The target is a BON domain-containing protein from Rhodococcus.

Target sequence: MRGVVGVSVTVDADHVEDIDVVGVALAEEGMRIDAVHRTIGIISGSVPASRLAALEAVPGVLAVELEQNVDIRRSGPEPW

Starting antibody Fv, with the heavy (HC) and light (LC) chains each numbered sequentially: VH: EVKLEESGGGLVQAGGSMKLSCVASGFTFSDYIMNWVRQSPEKGLEWVAEIDTEAFSYATHYAESVKGRFSISRDDSRSTVYLQMNNLRAEDTGIYYCTRNKGFTPWIFEYWGQGTSVTVSS VL: DIVLTQSPASLAVSPGQRATISCRPSESLPDDTFVVYNWFQQKPGQPPKLLIYAASIRASGVPARFTGSGSGTDFSLNIHPMEEDDIAMYFCQQGTPDSATFGGGTKLEIK

All structures and binding outcomes described here come from computation, not from experiment.

The first design makes the change HC D52N in CDR-H2, where the aspartate forms a salt bridge with R32 on a target strand. Computed binding goes down. The asparagine finds no stable partner, and HC I33 and HC F104 also lose their contacts with R32. Since the amide is similar in shape but uncharged, the charge probably helps hold the arginine in place. The starting antibody remains the template, the best design so far, on which each change is made.

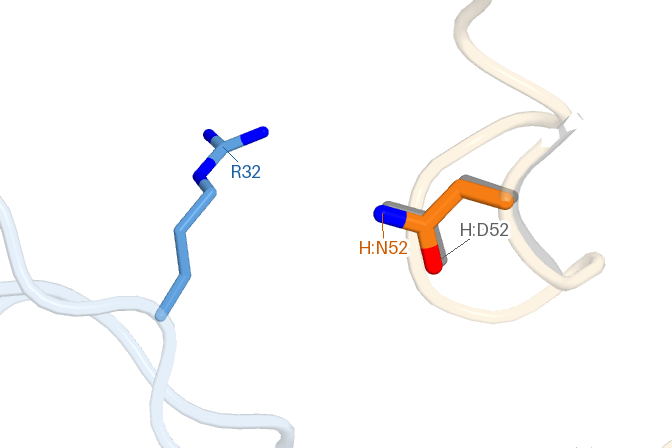
HC D52N beside target R32, with the old side chain in gray, the new one in orange and target residues in blue. Here and below, any dashes link polar atoms that lie close in one sampled model; the description keeps to bonds found in a majority of the models.

Further along CDR-H2, HC F56I replaces a ring that rests against target V4, R32 and P48. The result is a predicted loss. Isoleucine makes no lasting contact, and HC I33 parts from R32. A flat ring seems able to span these strand residues in a way that a shorter, branched side chain cannot.

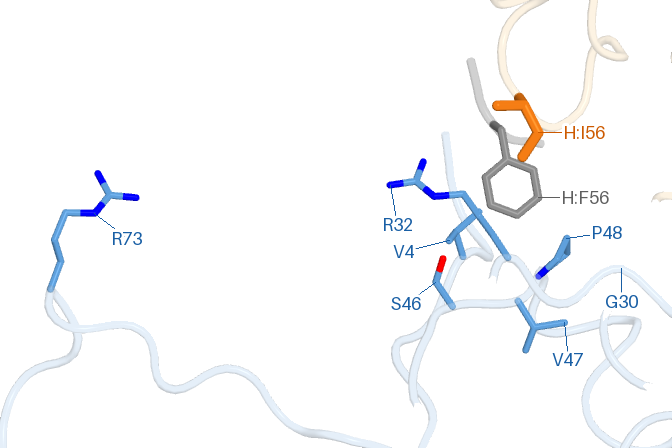
HC F56I among target residues including V4, R32 and P48.

HC F104R/W107I alters CDR-H3, where F104 lies against target E28, E29, G30 and R51 and makes a backbone hydrogen bond to R32, while W107 touches A27. Computed binding holds about level, and the template stays. The arginine lies along target A27, G30 and M31, bonding to A27 backbone to backbone, whereas the isoleucine has no steady partner. R32 loses HC I33 and its salt bridge with HC D52, and E28 loses HC T105. The new contacts may offset these losses.

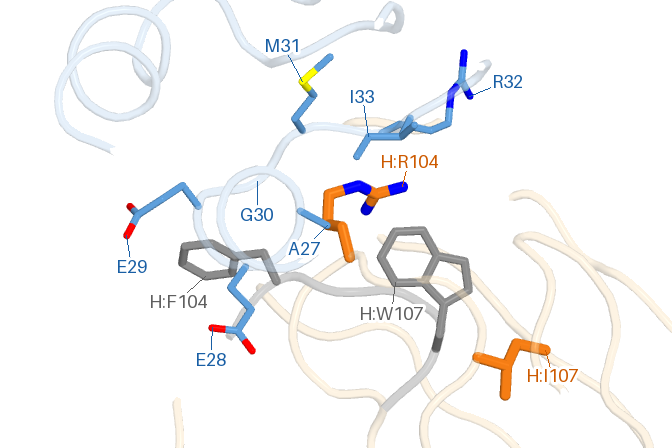
HC F104R/W107I with target residues A27 to I33.

The next design combines HC F56P, at the ring covering target V4, R32 and P48, with LC F34Y in CDR-L1. LC F34 bridges target helix residues D20, G23 and V24 and strand residues I33 and V36. Computed binding goes down sharply. The proline loses hold of the target, and the tyrosine keeps only I33 and V36. The antibody shifts, bringing HC E50 and P106 to target R32 and HC E54 to P48, while HC I33 and F104 lose their R32 contacts. Disturbing both aromatic sites probably unseats it, though the blame cannot be divided.

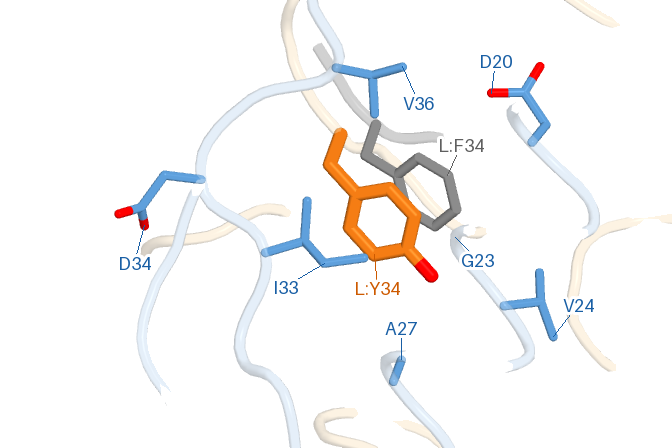
LC F34Y with target residues including D20, G23, V24, I33 and V36.

In CDR-H3, HC K102S/F104Y replaces both the lysine that pairs with target E28 and the ring lying over E28 to G30 and R51. There is no appreciable predicted change. Serine hydrogen-bonds to E28, and tyrosine still covers E28 to G30, though without the R32 and R51 contacts. A neutral hydrogen bond may be an adequate substitute for this salt bridge.

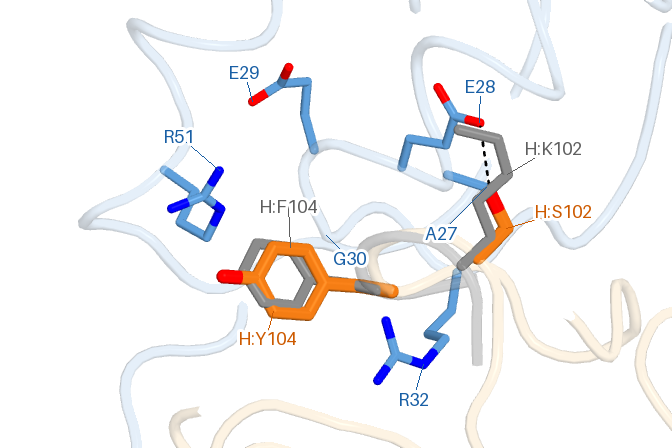
HC K102S/F104Y near target E28, E29, G30, R32 and R51.

HC F104L on its own swaps that same ring, which sits where the target helix runs into a loop, for an aliphatic group. Computed binding is essentially unchanged. Leucine retains the contacts with target E28 to G30 and R51. The bond to R32 disappears, but main-chain hydrogen bonds form from L104 to E28 and from HC T105 to A27. Aromaticity appears dispensable here.

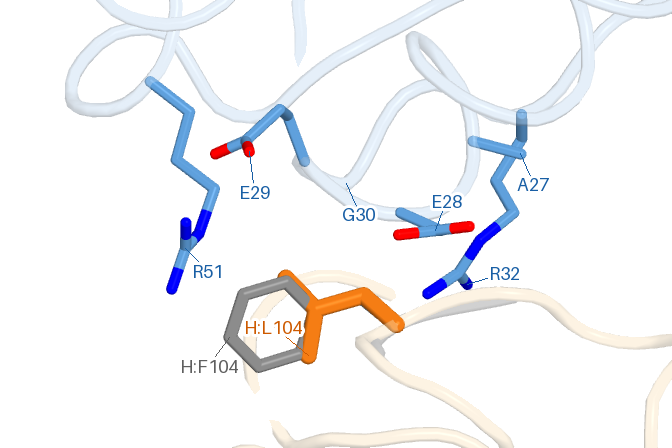
HC F104L with target A27 to G30, R32 and R51.

With LC F34V, a small branched side chain replaces the ring between the target's helix (D20, G23, V24) and strand (I33, V36). A predicted loss follows. Valine reaches only the strand residues, although HC W107 now touches V24. Lost helix coverage may contribute, as may the different backbone preferences of valine.

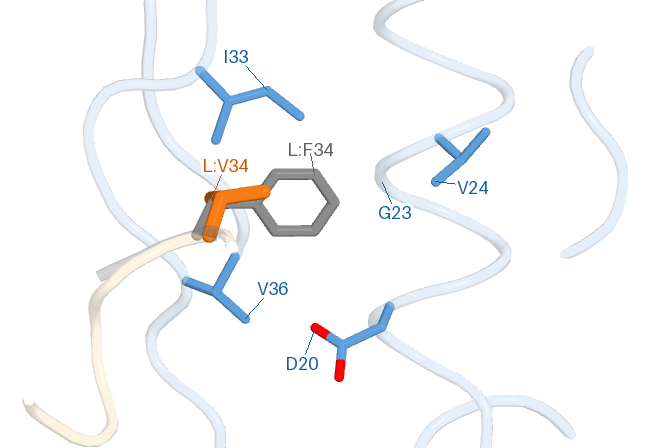
LC F34V with target D20, G23, V24, I33 and V36.

HC F104L/V36N would span two chains, so the design is more precisely HC F104L with LC V36N: it replaces the ring over target E28 to G30 and R51, and a CDR-L1 valine that only grazes target V24. Computed binding stays much the same. Leucine keeps G30 and R51 and bonds to the E28 backbone, and the asparagine remains marginal. HC I33 leaves target R32, and LC F34 leaves D20. LC position 36 probably tolerates a polar group because it is so peripheral.

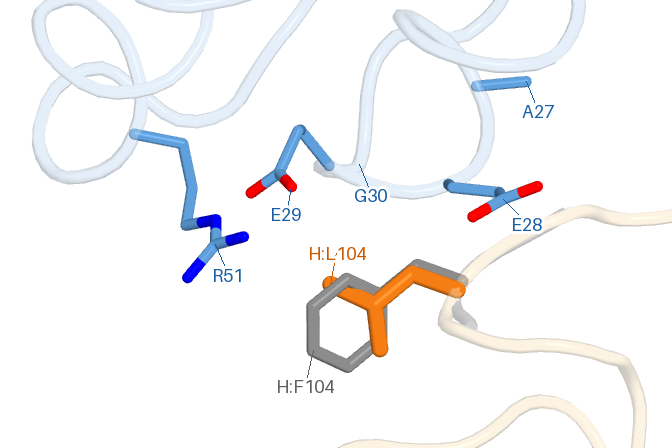
HC F104L beside target A27 to G30 and R51.

LC F34T puts a small polar residue in place of the ring that contacts target D20, G23, V24, I33 and V36. This brings a large predicted loss. Threonine merely brushes I33 and V36. It resembles valine in shape, so the steeper fall suggests that a hydroxyl suits this largely nonpolar patch poorly.

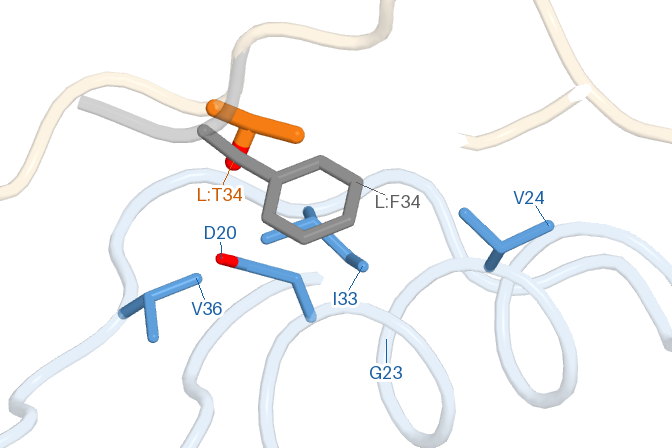
LC F34T with target D20, G23, V24, I33 and V36.

LC F34P replaces the same helix-to-strand bridge with a residue that constrains the backbone. Computed binding hardly moves, and the template keeps its phenylalanine. Proline sits against target I33 and D34 and leaves the helix uncovered. The contacts do not explain why it fares better than valine. A favorable loop shape is one possibility, and helix coverage alone cannot account for the results at this position.

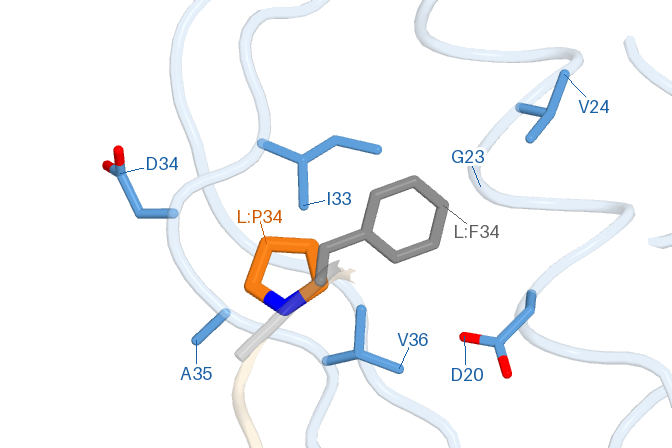
LC F34P with target D20, G23, V24 and I33 to V36.

In HC D52I, a hydrophobic residue replaces the salt-bridge partner of target R32. Computed binding goes down. Isoleucine leans against the arginine and HC E50 takes up a salt bridge with it, but HC I33 and F104 lose their R32 contacts. The substitute pairing apparently fails to make up for the original arrangement.

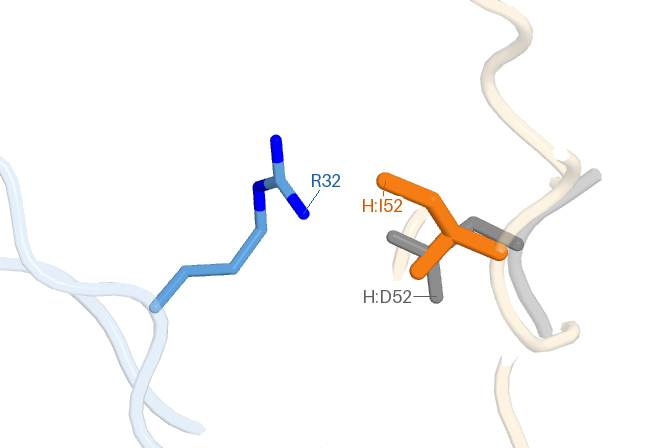
HC D52I beside target R32.

Another design joins HC D52Y, again removing the charge facing target R32, to LC Y53F, at a framework tyrosine resting on target V24. The outcome is a predicted loss. Both new rings contact the same partners as before, but the salt bridge is gone, HC I33 leaves R32, and HC F104 leaves E28 and E29. The earlier changes at HC D52 make it the likelier cause, although LC Y53F is not tested separately.

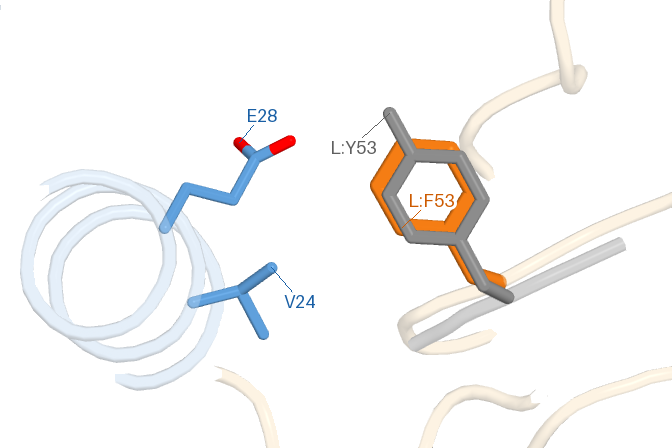
LC Y53F near target V24 and E28.

HC W107R exchanges the CDR-H3 tryptophan that touches A27 on the target helix for a long, positively charged side chain. Computed binding goes up, and this design becomes the template. The arginine has no persistent target contact, while HC F104 loses its bond to R32 and LC F34 its contact with D20. These contacts do not explain the gain. Removing bulk may let the loop settle, or the charge may complement the acidic target from a distance.

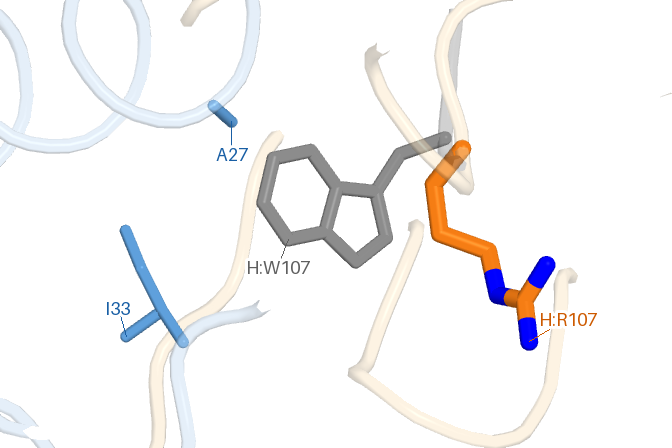
HC W107R with target A27 and I33.

On the new template, HC D52N/F104Q replaces the aspartate paired with target R32 and the ring that covers E28 to G30 and R51 and now bonds to the E28 backbone. Neither a predicted gain nor a loss emerges, so the template stands. Asparagine scarcely reaches R32, while glutamine lies along A27, G30 and M31 with a main-chain bond to A27. LC F34 regains target D20, but HC I33, F56 and T105 lose R32, V47 and E28, respectively. Since D52N alone brought a predicted loss earlier, the glutamine or the new template may be compensating.

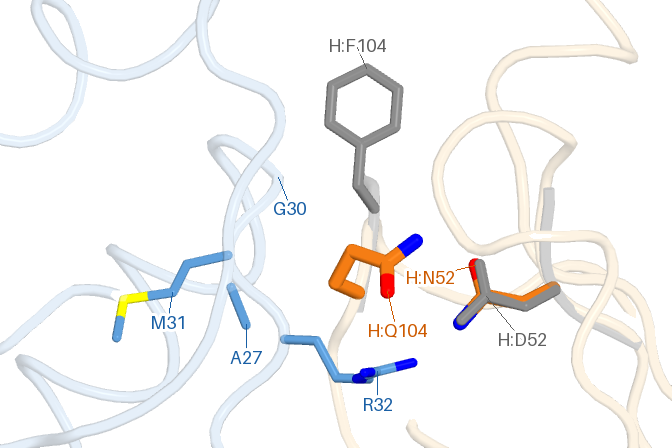
HC D52N/F104Q with target A27, G30, M31 and R32, the old binder being laid onto the new pose.

HC I33V/F104Q shortens the CDR-H1 isoleucine that rests on target R32 and again replaces the ring over E28 to G30 and R51. The design yields a predicted gain and is adopted as the template. Valine is only faintly in contact with R32. Glutamine again follows A27, G30 and M31 and bonds to the A27 backbone, but now also hydrogen-bonds to R32. LC F34 recovers target D20, while HC F56 loses V47 and HC T105 loses E28. Glutamine and the retained HC D52 may hold the arginine together, with valine making room, but neither change is isolated.

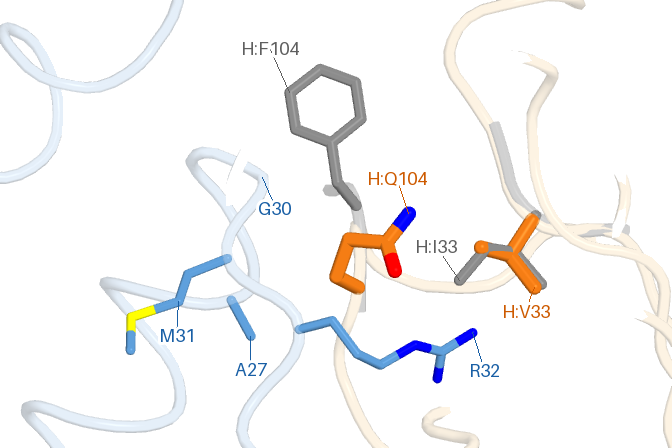
HC I33V/F104Q with target A27, G30, M31 and R32, the old binder being laid onto the new pose.

LC F34W enlarges the ring lying across target D20, G23, V24, I33 and V36. Computed binding goes down. Tryptophan keeps all these contacts and adds A27, while HC Q104 loses A27, including the main-chain bond, and M31. New contacts, a backbone bond from Q104 to R32 and HC T105 against E28, do not compensate. The larger ring probably crowds CDR-H3 away from its preferred position.

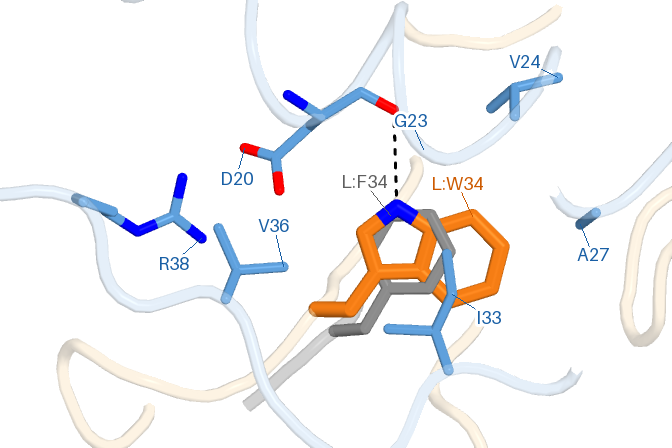
LC F34W with target residues including D20, V24, A27, I33 and V36.

The best design overall therefore carries HC I33V/F104Q/W107R and an unchanged LC, with a confidently modelled interface and a predicted gain over the start.

Final sequence: VH: EVKLEESGGGLVQAGGSMKLSCVASGFTFSDYVMNWVRQSPEKGLEWVAEIDTEAFSYATHYAESVKGRFSISRDDSRSTVYLQMNNLRAEDTGIYYCTRNKGQTPRIFEYWGQGTSVTVSS VL: DIVLTQSPASLAVSPGQRATISCRPSESLPDDTFVVYNWFQQKPGQPPKLLIYAASIRASGVPARFTGSGSGTDFSLNIHPMEEDDIAMYFCQQGTPDSATFGGGTKLEIK

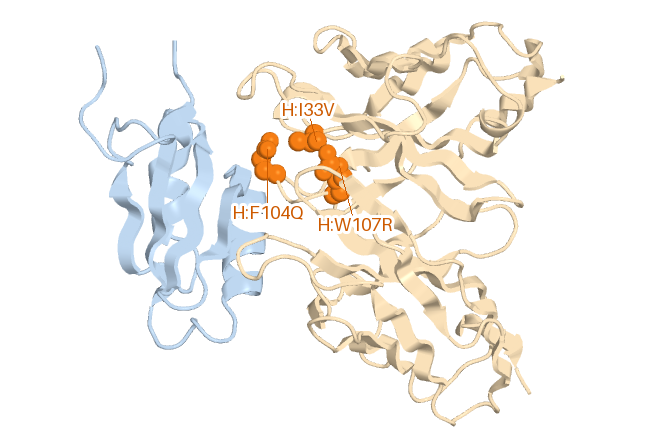
The final complex, with the target in pale blue, the binder in pale orange and the side chains that differ from the start as orange spheres.

The predictions favor a binder that surrounds target R32 with acidic and hydrogen-bonding groups, here HC E50, D52 and Q104, and lays an aromatic ring, HC F56, across R32, V4, S46 and P48. Neutralizing D52 or removing that ring is generally disfavored. At the helix end, HC 104 accepts varied side chains, with glutamine paired with HC V33 faring best, and arginine is preferred to tryptophan at HC 107. Target E28 accepts a charged or neutral polar partner at HC 102.

Between the target's helix and strand, the predictions favor keeping phenylalanine at LC 34. Proline is tolerated, but small branched residues, especially polar threonine, and the bulkier tryptophan are best avoided. The final model also covers target V21 and V24 with largely nonpolar groups, including LC I57, LC Y53 and HC I108, and makes backbone hydrogen bonds from LC D32 to target V36 and from LC D31 to R38, although these contributions are not tested individually.